# Side-chain changes in a minibinder against a bacterial DUF2251 domain-containing protein

The target is a bacterial DUF2251 domain-containing protein.

Target sequence: MSNERPSVIAIECDDHSAQYVGHTAEGQQFFLTTPFEPGEREFLALYIFDADGALADALIDDLGPRESMDLAHRDSLRDQRLASLGEITYGRIEISPFSIDRFGITFGLVPREPEDEEDIWAVEAQPGNYMAFFEPWNSGDYDT

Starting binder sequence: RRPRGGRRLIVDVVLREDVLVEIEVIVTLNGKERRIDALPNPHVSIDVSRYDRIRVEVRPLHPAYTAADLDVTVRIVN

The two are predicted to dock like this:
């Protein structure tokens, strides 16, 4: 089938929402990102995947209400989380969609079925739907 | 329906004050709305190859600010 649920998607390192994607010296893949609830809270999420792209760990920090969020603290915590991975190389990753529940919220790269006949499958960064990946799943292209 | 690729809408928004204000970008594609919320300063990138009618609306989500407080860049890239 030409439009169906993906088993693996690519994320290419860029200067926007995919800045912090890459590999550890041990061969794991990682994605650090800031999911959010619109008008509510922001989070710092570090997703760690094995070499085959399966989720191995998720470190998620609650940064509090977005309107009063301490940006310097967020940036410091991001740097701390990245440093905890040891030696890393930023670059393309190939990982499986996933969802996990934390803080009463679904986090992850979550498959979304087409909503009507003009729609297609997507994988959405949640919460906040701030990245949406589409076929070709190996392109690394996403909408914000 | 048209294939993806070939045309991309780019919207960059900068609030002229250095404050934390959520900014909503609403992109309407053939009458269907996509709402993008960002903090700070949105960068919107959407494949619009499949759409004929595109509308972009931008507003700060705080009563102290209006569209006049924003620098907005809208372009379509082939």
């Amino acid at each position: 089938m030409s439009n169906e649920r993906p088993s693996v998607i690519a994320i290419e390192c860029d200067d926007h929402s995919a800045q912090y994607v890459g590999h550890t010296a041990e061969g794991q893949q990682f994605f650090l990102t800031t999911p959010f609830e619109p008008g509510e809270r922001e989070f710092l999420a570090l997703y760690i995947f094995d070499a085959d792209g399966a989720l191995a760990d998720a470190l998620i920090d609650d940064l509090g209400p977005r309107e009063s969020m301490d940006l310097a603290h967020r940036d410091s915590l991001r740097d701390q989380r990245l440093a905890s991975l040891g030696e890393i190389t930023y670059g393309r990753i190939e990982i499986s969609p996933f969802s996990i529940d934390r803080f009463g919220i679904t986090f992850g790269l979550v498959p979304r079925e087409p909503e009507d006949e003009e729609d297609i499958w997507a994988v959405e960064a949640q919460p906040g739907n701030y990245m949406a990946f589409f076929e070709p799943w190996n392109s690394g292209d996403y909408d914000t | 329906r048209r294939p993806r690729g070939g045309r991309r809408l780019i919207v960059d928004v900068v609030l002229r004050e250095d404050v934390l204000v959520e900014i909503e970008v609403i992109v309407t594609l053939n009458g269907k709305e996509r709402r993008i919320d960002a903090l700070p300063n949105p960068h919107v990138s959407i494949d619009v190859s499949r759409y004929d009618r595109i509308r972009v609306e931008v507003r700060p989500l705080h009563p102290a600010y209006t569209a006049a407080d924003l620098d907005v860049t809208v372009r379509i890239v082939n």

All structures and binding outcomes described here are computational predictions, not measurements.

## 1. Asp37Asn and Asp47Asn

Two binder aspartates become amides: Asp37, in strand 3, rests against target Pro38, and Asp47, in strand 4, makes a backbone hydrogen bond to target Asp143. The variant is predicted to bind more tightly and becomes the working design. Asn37 only grazes target Thr144, while Asn47 keeps the backbone bond. Shedding negative charge may reduce repulsion from this acidic target, although neither change can be credited alone.

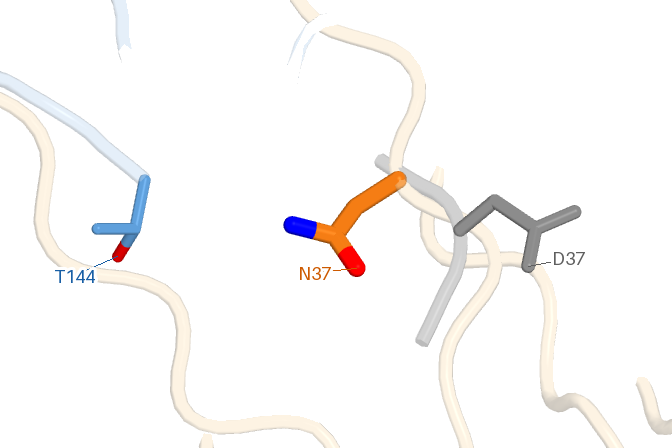
Asp37Asn near target Thr144, with the old side chain in gray, the new one in orange and the target in blue. Dashes in these pictures mark polar contacts in a single prediction; only those that persist from model to model count as bonds in the text.

## 2. Val44Tyr and Ile46Leu

Both changes lie in binder strand 4, where Val44 brushes target Thr144 and Ile46 lies against target Asp143. The modelled interface deteriorates sharply, and the variant is set aside. No reliable bound arrangement emerges. A bulky ring or altered branching may disturb the strand that holds the end of the target chain.

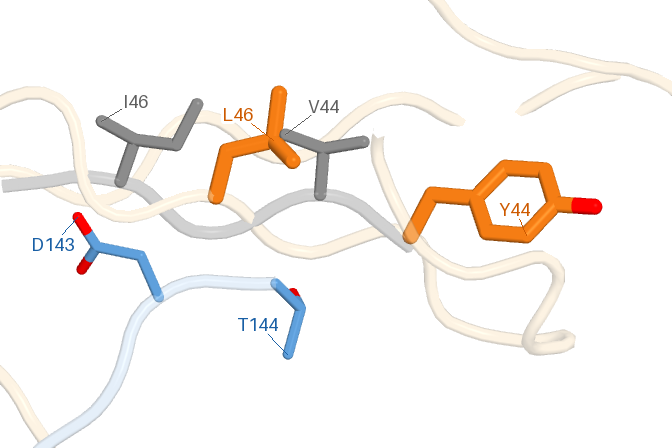
Val44Tyr and Ile46Leu overlaid on the earlier pose, with target Asp143 and Thr144.

## 3. Ala64Asn and Thr73Ser

Binder Ala64, in a loop, and Thr73, in strand 6, have no persistent contact with the target. Computed binding goes down steeply, so both original residues stay. The variant cannot be placed on the target with confidence. Contacts do not explain the loss, though an effect on the binder's fold is possible.

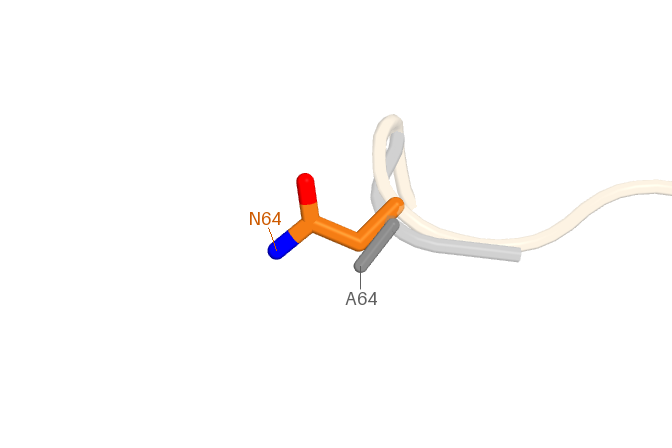
Ala64Asn overlaid on the earlier pose, with no target residue near enough to draw.

## 4. Thr66Ser and Ala67Val

These changes alter neighboring binder loop residues, neither of which steadily touches the target. The variant is predicted to bind much more weakly and is not kept. Ser66 and Val67 make no lasting target contact either, so the interface offers no direct explanation.

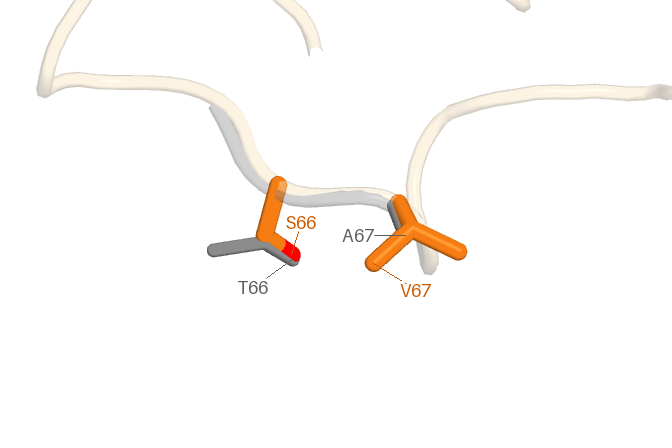
Thr66Ser and Ala67Val, with no target residue within drawing distance.

## 5. Lys32His and Pro40Gln

Binder Lys32, in strand 3, forms a salt bridge with target Asp116, and binder loop residue Pro40 lightly touches target Arg66. The modelled interaction gets far weaker, leaving the working design unchanged. The binder shifts: His32 has no steady partner, Gln40 skims target Leu71 and Arg74, and binder Ile36 settles against target Thr144. Histidine is shorter than lysine and mostly neutral, so the lost charge pair plausibly contributes, as might a loop loosened by removing proline.

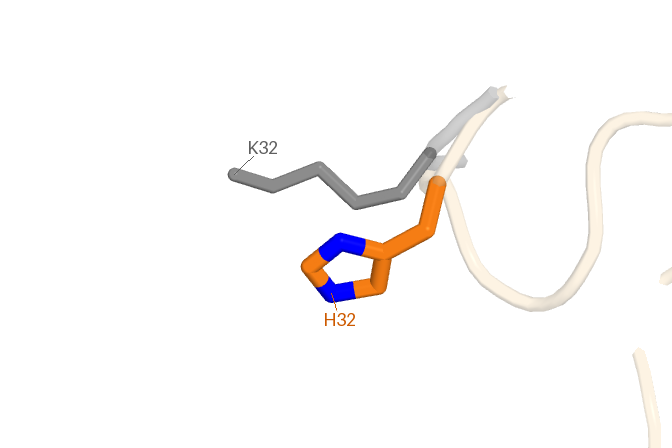
Lys32His, with no target residue close enough to show.

## 6. Arg2Asp and Arg34Gln

Binder loop residue Arg2 has no stable target contact, whereas Arg34, in strand 3, forms salt bridges with target Glu115 and Asp119. Together the changes are expected to hurt badly, and both are dropped. The binder adopts a different pose in which neither new residue holds the target. The missing salt bridges and the substantial loss of positive charge probably suit this acidic surface poorly.

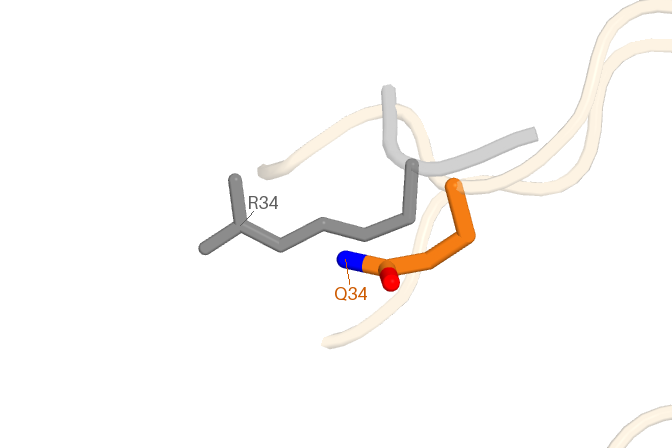
Arg34Gln, with no target residue near enough to include.

## 7. Leu39Val and Asn47Leu

Binder loop residue Leu39 sits against target Phe36, and binder Asn47 bonds through its backbone to target Asp143. Computed binding goes down markedly, and the working design stands. Leu47 keeps the backbone bond, but the pose shifts, Val39 only brushes target Arg66, and binder Glu22 stops packing against that arginine. Valine may be too short to fill leucine's place, though a cost from the nonpolar Leu47 cannot be excluded.

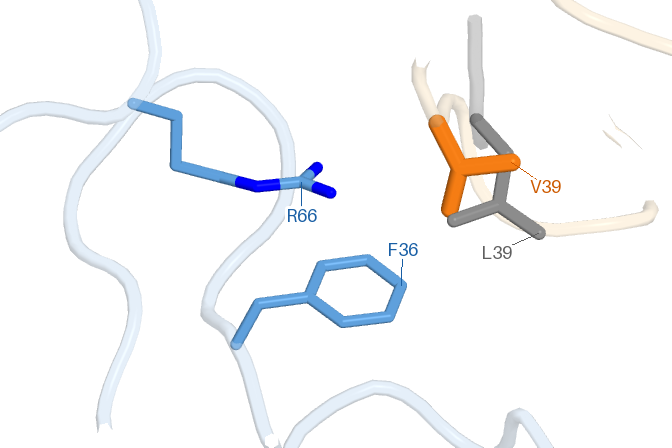
Leu39Val with target Phe36 and Arg66.

## 8. Val19Leu and Asn37Thr

Binder Val19 lies in a loop without a regular target partner, and binder Asn37 grazes target Thr144. Predicted binding is essentially unchanged, and the variant is not adopted. Leu19 also lacks a partner, while Thr37 rests on target Pro38. Binder Leu20 gains contact with target Glu67 and Ser68, as does binder Ile36 with target Thr144. Position 37 appears to tolerate another small neutral residue, but the added contacts bring no evident net benefit.

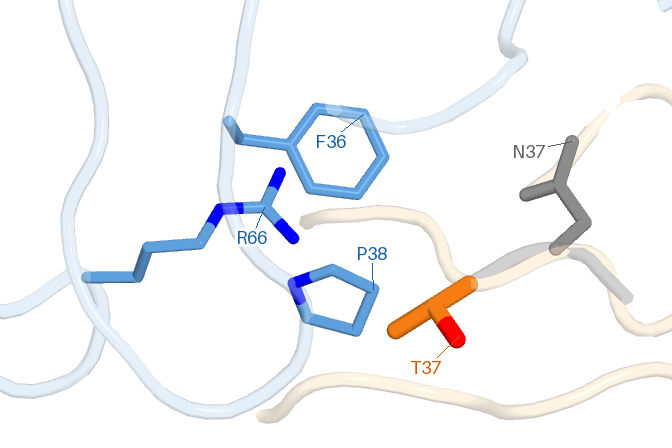
Asn37Thr with target Phe36, Pro38 and Arg66.

## 9. Arg35Thr and Ile46Arg

Binder Arg35, in strand 3, hydrogen-bonds to the backbone of target Asn129, and binder Ile46 leans on target Asp143. The modelled interaction gets weaker, so neither change is carried forward. In a shifted pose, Thr35 just reaches target Gly128 and Asn129, and Arg46 takes over the bond to the Asn129 backbone. Supplying that bond from another strand may compensate only partly for the original arrangement.

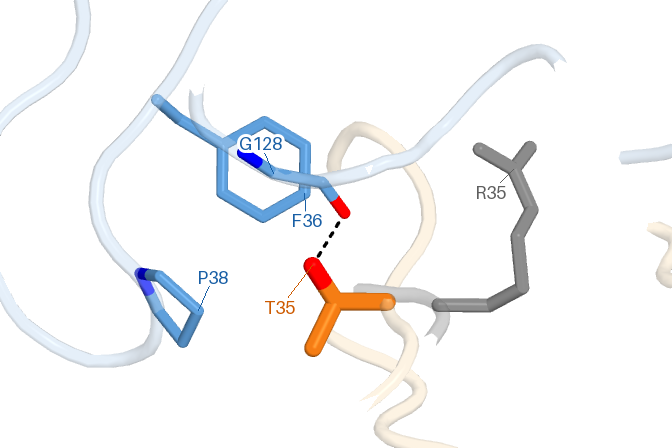
Arg35Thr with target Phe36, Pro38 and Gly128.

## 10. Arg8Gly and Glu22Ala

Binder Arg8, in strand 1, forms a salt bridge with target Asp143 and a hydrogen bond to the backbone of target Tyr142. Binder loop residue Glu22 packs and pairs its charge with target Arg66, and also bonds to the backbone of target Gly39. The variant is predicted to bind far more weakly and is discarded. It finds no dependable pose. Glycine and alanine cannot supply these polar side-chain interactions, so two anchors are probably lost at once.

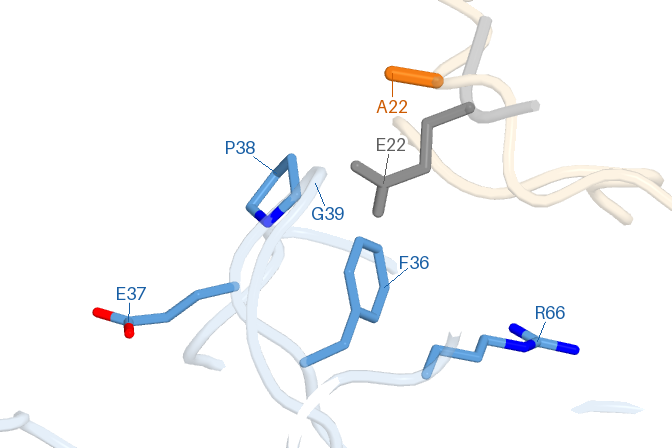
Glu22Ala with target Phe36, Glu37, Pro38, Gly39 and Arg66.

## 11. Ala38Met and Ile46Phe

Binder Ala38, in strand 3, touches target Pro38 and makes a backbone hydrogen bond to target Arg66, while binder Ile46 contacts target Asp143. The modelled interface deteriorates greatly, and the changes are not retained. The binder moves so that Met38, Phe46 and Ile36 all lie against target Thr144, with Phe46 also on Asp143. The larger side chains may push the binder out of its earlier fit beside target Pro38 and Arg66.

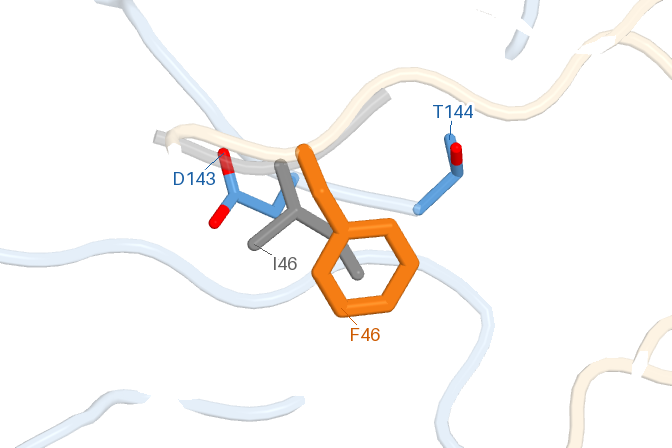
Ile46Phe with target Asp143 and Thr144.

## 12. Arg2Tyr and Glu22Tyr

Tyrosine replaces binder Arg2, which has no steady partner, and binder Glu22, which engages target Gly39 and Arg66. Computed binding goes down by a wide margin, and the working design is kept. In the shifted pose, Tyr2 lies against target Asp119, Ile120 and Phe134. Tyr22 hydrogen-bonds to target Glu42 and packs with Glu42, Met69 and Leu71. These new contacts apparently cannot make up for the lost salt bridge to Arg66 and the altered placement.

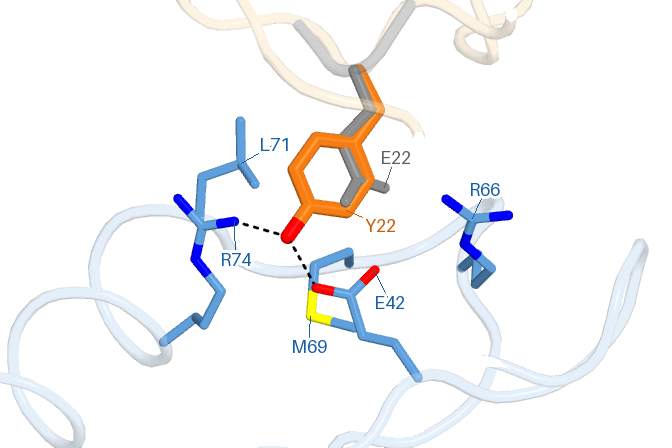
Glu22Tyr with target Glu42, Arg66, Met69, Leu71 and Arg74.

## 13. Arg35Phe and Val44Thr

Binder Arg35 bonds to the backbone of target Asn129, and binder Val44 makes glancing contact with target Thr144. The pair of changes is expected to hurt severely and is left behind. The binder's placement becomes uncertain. Phenylalanine cannot donate arginine's hydrogen bond, and threonine adds polarity to strand 4; either could contribute.

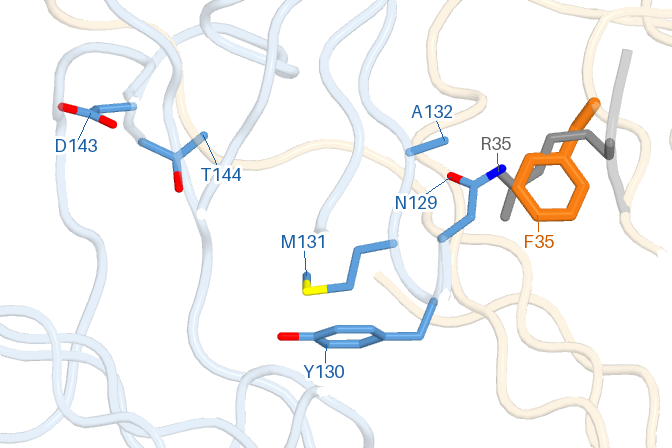
Arg35Phe with target Asn129, Tyr130, Met131, Ala132, Asp143 and Thr144.

## 14. Arg4Tyr and Glu22Lys

Binder loop residue Arg4 rests against target Asp141, and binder Glu22 holds target Arg66 and the Gly39 backbone. The modelled interaction gets much weaker, and the variant is rejected. No trustworthy pose is obtained. Lysine would put a positive charge beside Arg66, likely turning attraction into repulsion, although the share due to Tyr4 is unknown.

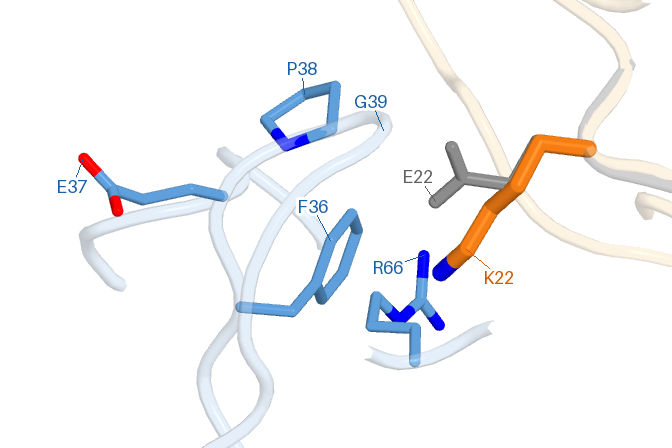
Glu22Lys overlaid on the earlier pose, with target Phe36, Glu37, Pro38, Gly39 and Arg66.

## 15. Leu39Ile and Thr66Ser

Binder Leu39 contacts target Phe36, while binder Thr66 has no consistent target contact. The variant is predicted to bind more weakly and is not taken forward. Ile39 only skims target Arg66, although binder Arg1 gains a salt bridge with target Asp14. As with valine, branching close to the backbone may fit position 39 poorly. Ser66 also appears in variant 4, however, and may carry its own cost.

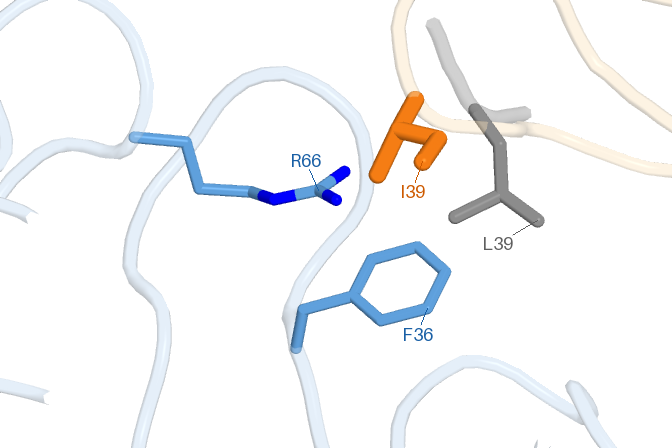
Leu39Ile with target Phe36 and Arg66.

## 16. Asn37His and Val58Pro

Binder Asn37 lightly touches target Thr144, and binder Val58, in strand 5, has no lasting target contact. The modelled interface improves, and both changes enter the working design. His37 lies against target Phe36 and Pro38, while Pro58 still has no steady partner. The imidazole ring plausibly offers these nonpolar rings a flat surface without adding negative charge. An indirect contribution from Pro58 cannot be separated out.

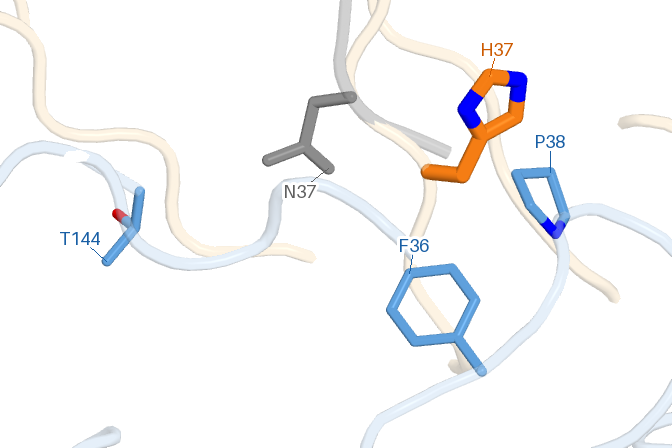
Asn37His with target Phe36, Pro38 and Thr144.

## 17. Arg8His and Ala38Pro

Binder Arg8 now forms salt bridges with target Asp141 and Asp143 and bonds to the Tyr142 backbone, while binder Ala38 brushes target Arg66. Computed binding goes down heavily, so the working design stays as it is. Neither new residue keeps steady target contact, and binder Leu39 loses its packing against target Arg66, though binder Arg1 gains a hydrogen bond to target Tyr142. Histidine probably lacks the reach and charge needed at position 8, and proline may distort strand 3.

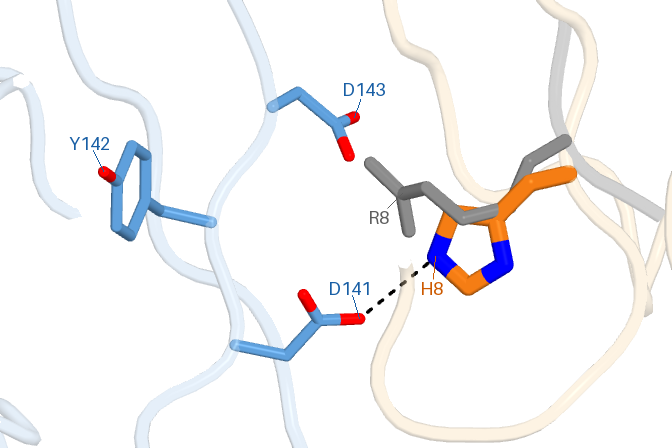
Arg8His with target Asp141, Tyr142 and Asp143.

## 18. His37Trp and Ile46Thr

Binder His37 sits on target Phe36 and Pro38, and binder Ile46 on target Asp143. The modelled interaction gets far weaker, and both changes are dropped. The new residues retain those contacts, and Trp37 also touches target Gly128 and pairs its backbone with that of target Asn129.

The pose shifts, bringing binder Leu29, Asn30 and Lys32 to target Ile120, Glu118 and Asp119, respectively. Meanwhile binder Leu39 leaves target Arg66, and binder Arg50 leaves target Ile120. Tryptophan may be too large for the earlier fit, or threonine may support strand 4 less well.

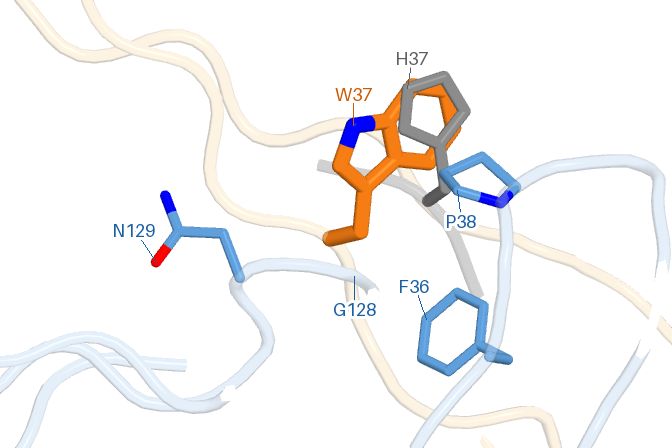
His37Trp with target Phe36, Pro38, Gly128 and Asn129.

## 19. Arg2Ile and Arg34Thr

Both binder arginines make only faint contacts in the working design, Arg2 with target Asp141 and Arg34 with target Asn129, Ala132 and Asp143. The variant is predicted to bind much more weakly and is set aside. Ile2 grazes target Ile120, and Thr34 has no stable partner. As the pose shifts, binder Lys32 loses its salt bridge to target Asp116, and binder Arg50 comes away from Ile120. As in variant 6, positive charge may help position the binder even where direct contact is slight.

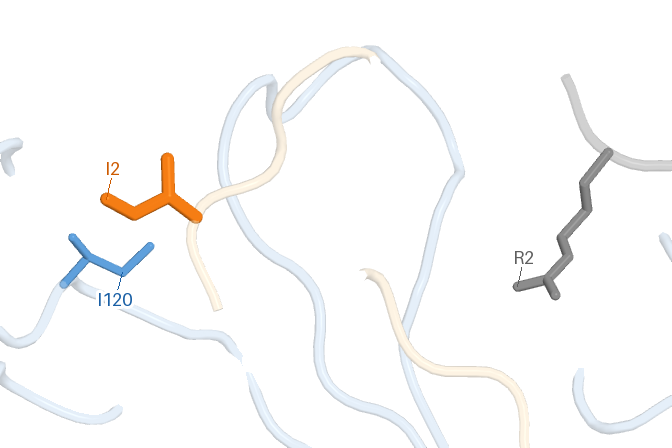
Arg2Ile with target Ile120.

## The final design and what the target favors

The best design overall is variant 16, which carries Asp37His, Asp47Asn and Val58Pro relative to the start. It is predicted to bind far more tightly than the starting binder, and its interface is modelled with confidence.

Final binder sequence: RRPRGGRRLIVDVVLREDVLVEIEVIVTLNGKERRIHALPNPHVSINVSRYDRIRVEPRPLHPAYTAADLDVTVRIVN

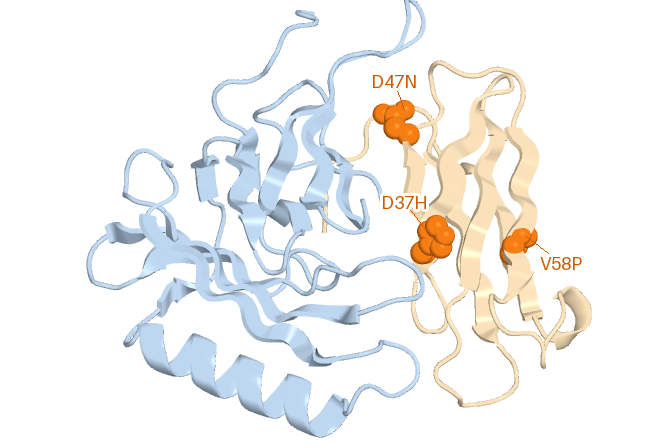
The whole final complex, with the target in pale blue, the binder in pale orange and the side chains that differ from the start as orange spheres.

The predictions favor a binder that holds the acidic end of the target chain with both backbone and charge. Binder His43 and Ser45 make backbone hydrogen bonds to target Thr144, as Asn47 does to target Asp143, with binder Ile36 and Ile46 packed alongside. Long, positive side chains suit binder position 8, facing target Asp141 and Asp143, and position 32, facing target Glu115 and Asp116. Binder Arg50 adds packing against target Ile120.

Around target Arg66, the predictions instead favor an acidic side chain, binder Glu22, together with leucine at position 39. Target Phe36 and Pro38 appear best matched by a modest, largely neutral ring at binder position 37.

The predictions argue against removing the binder's positive charges, replacing Glu22 or Ile46, and putting methionine or proline at position 38 or a beta-branched residue at 39. Extra contacts gained by shifting the pose do not pay off here, and positions away from the interface are not automatically safe to change. Because every variant combines two changes, these preferences for single positions remain inferences.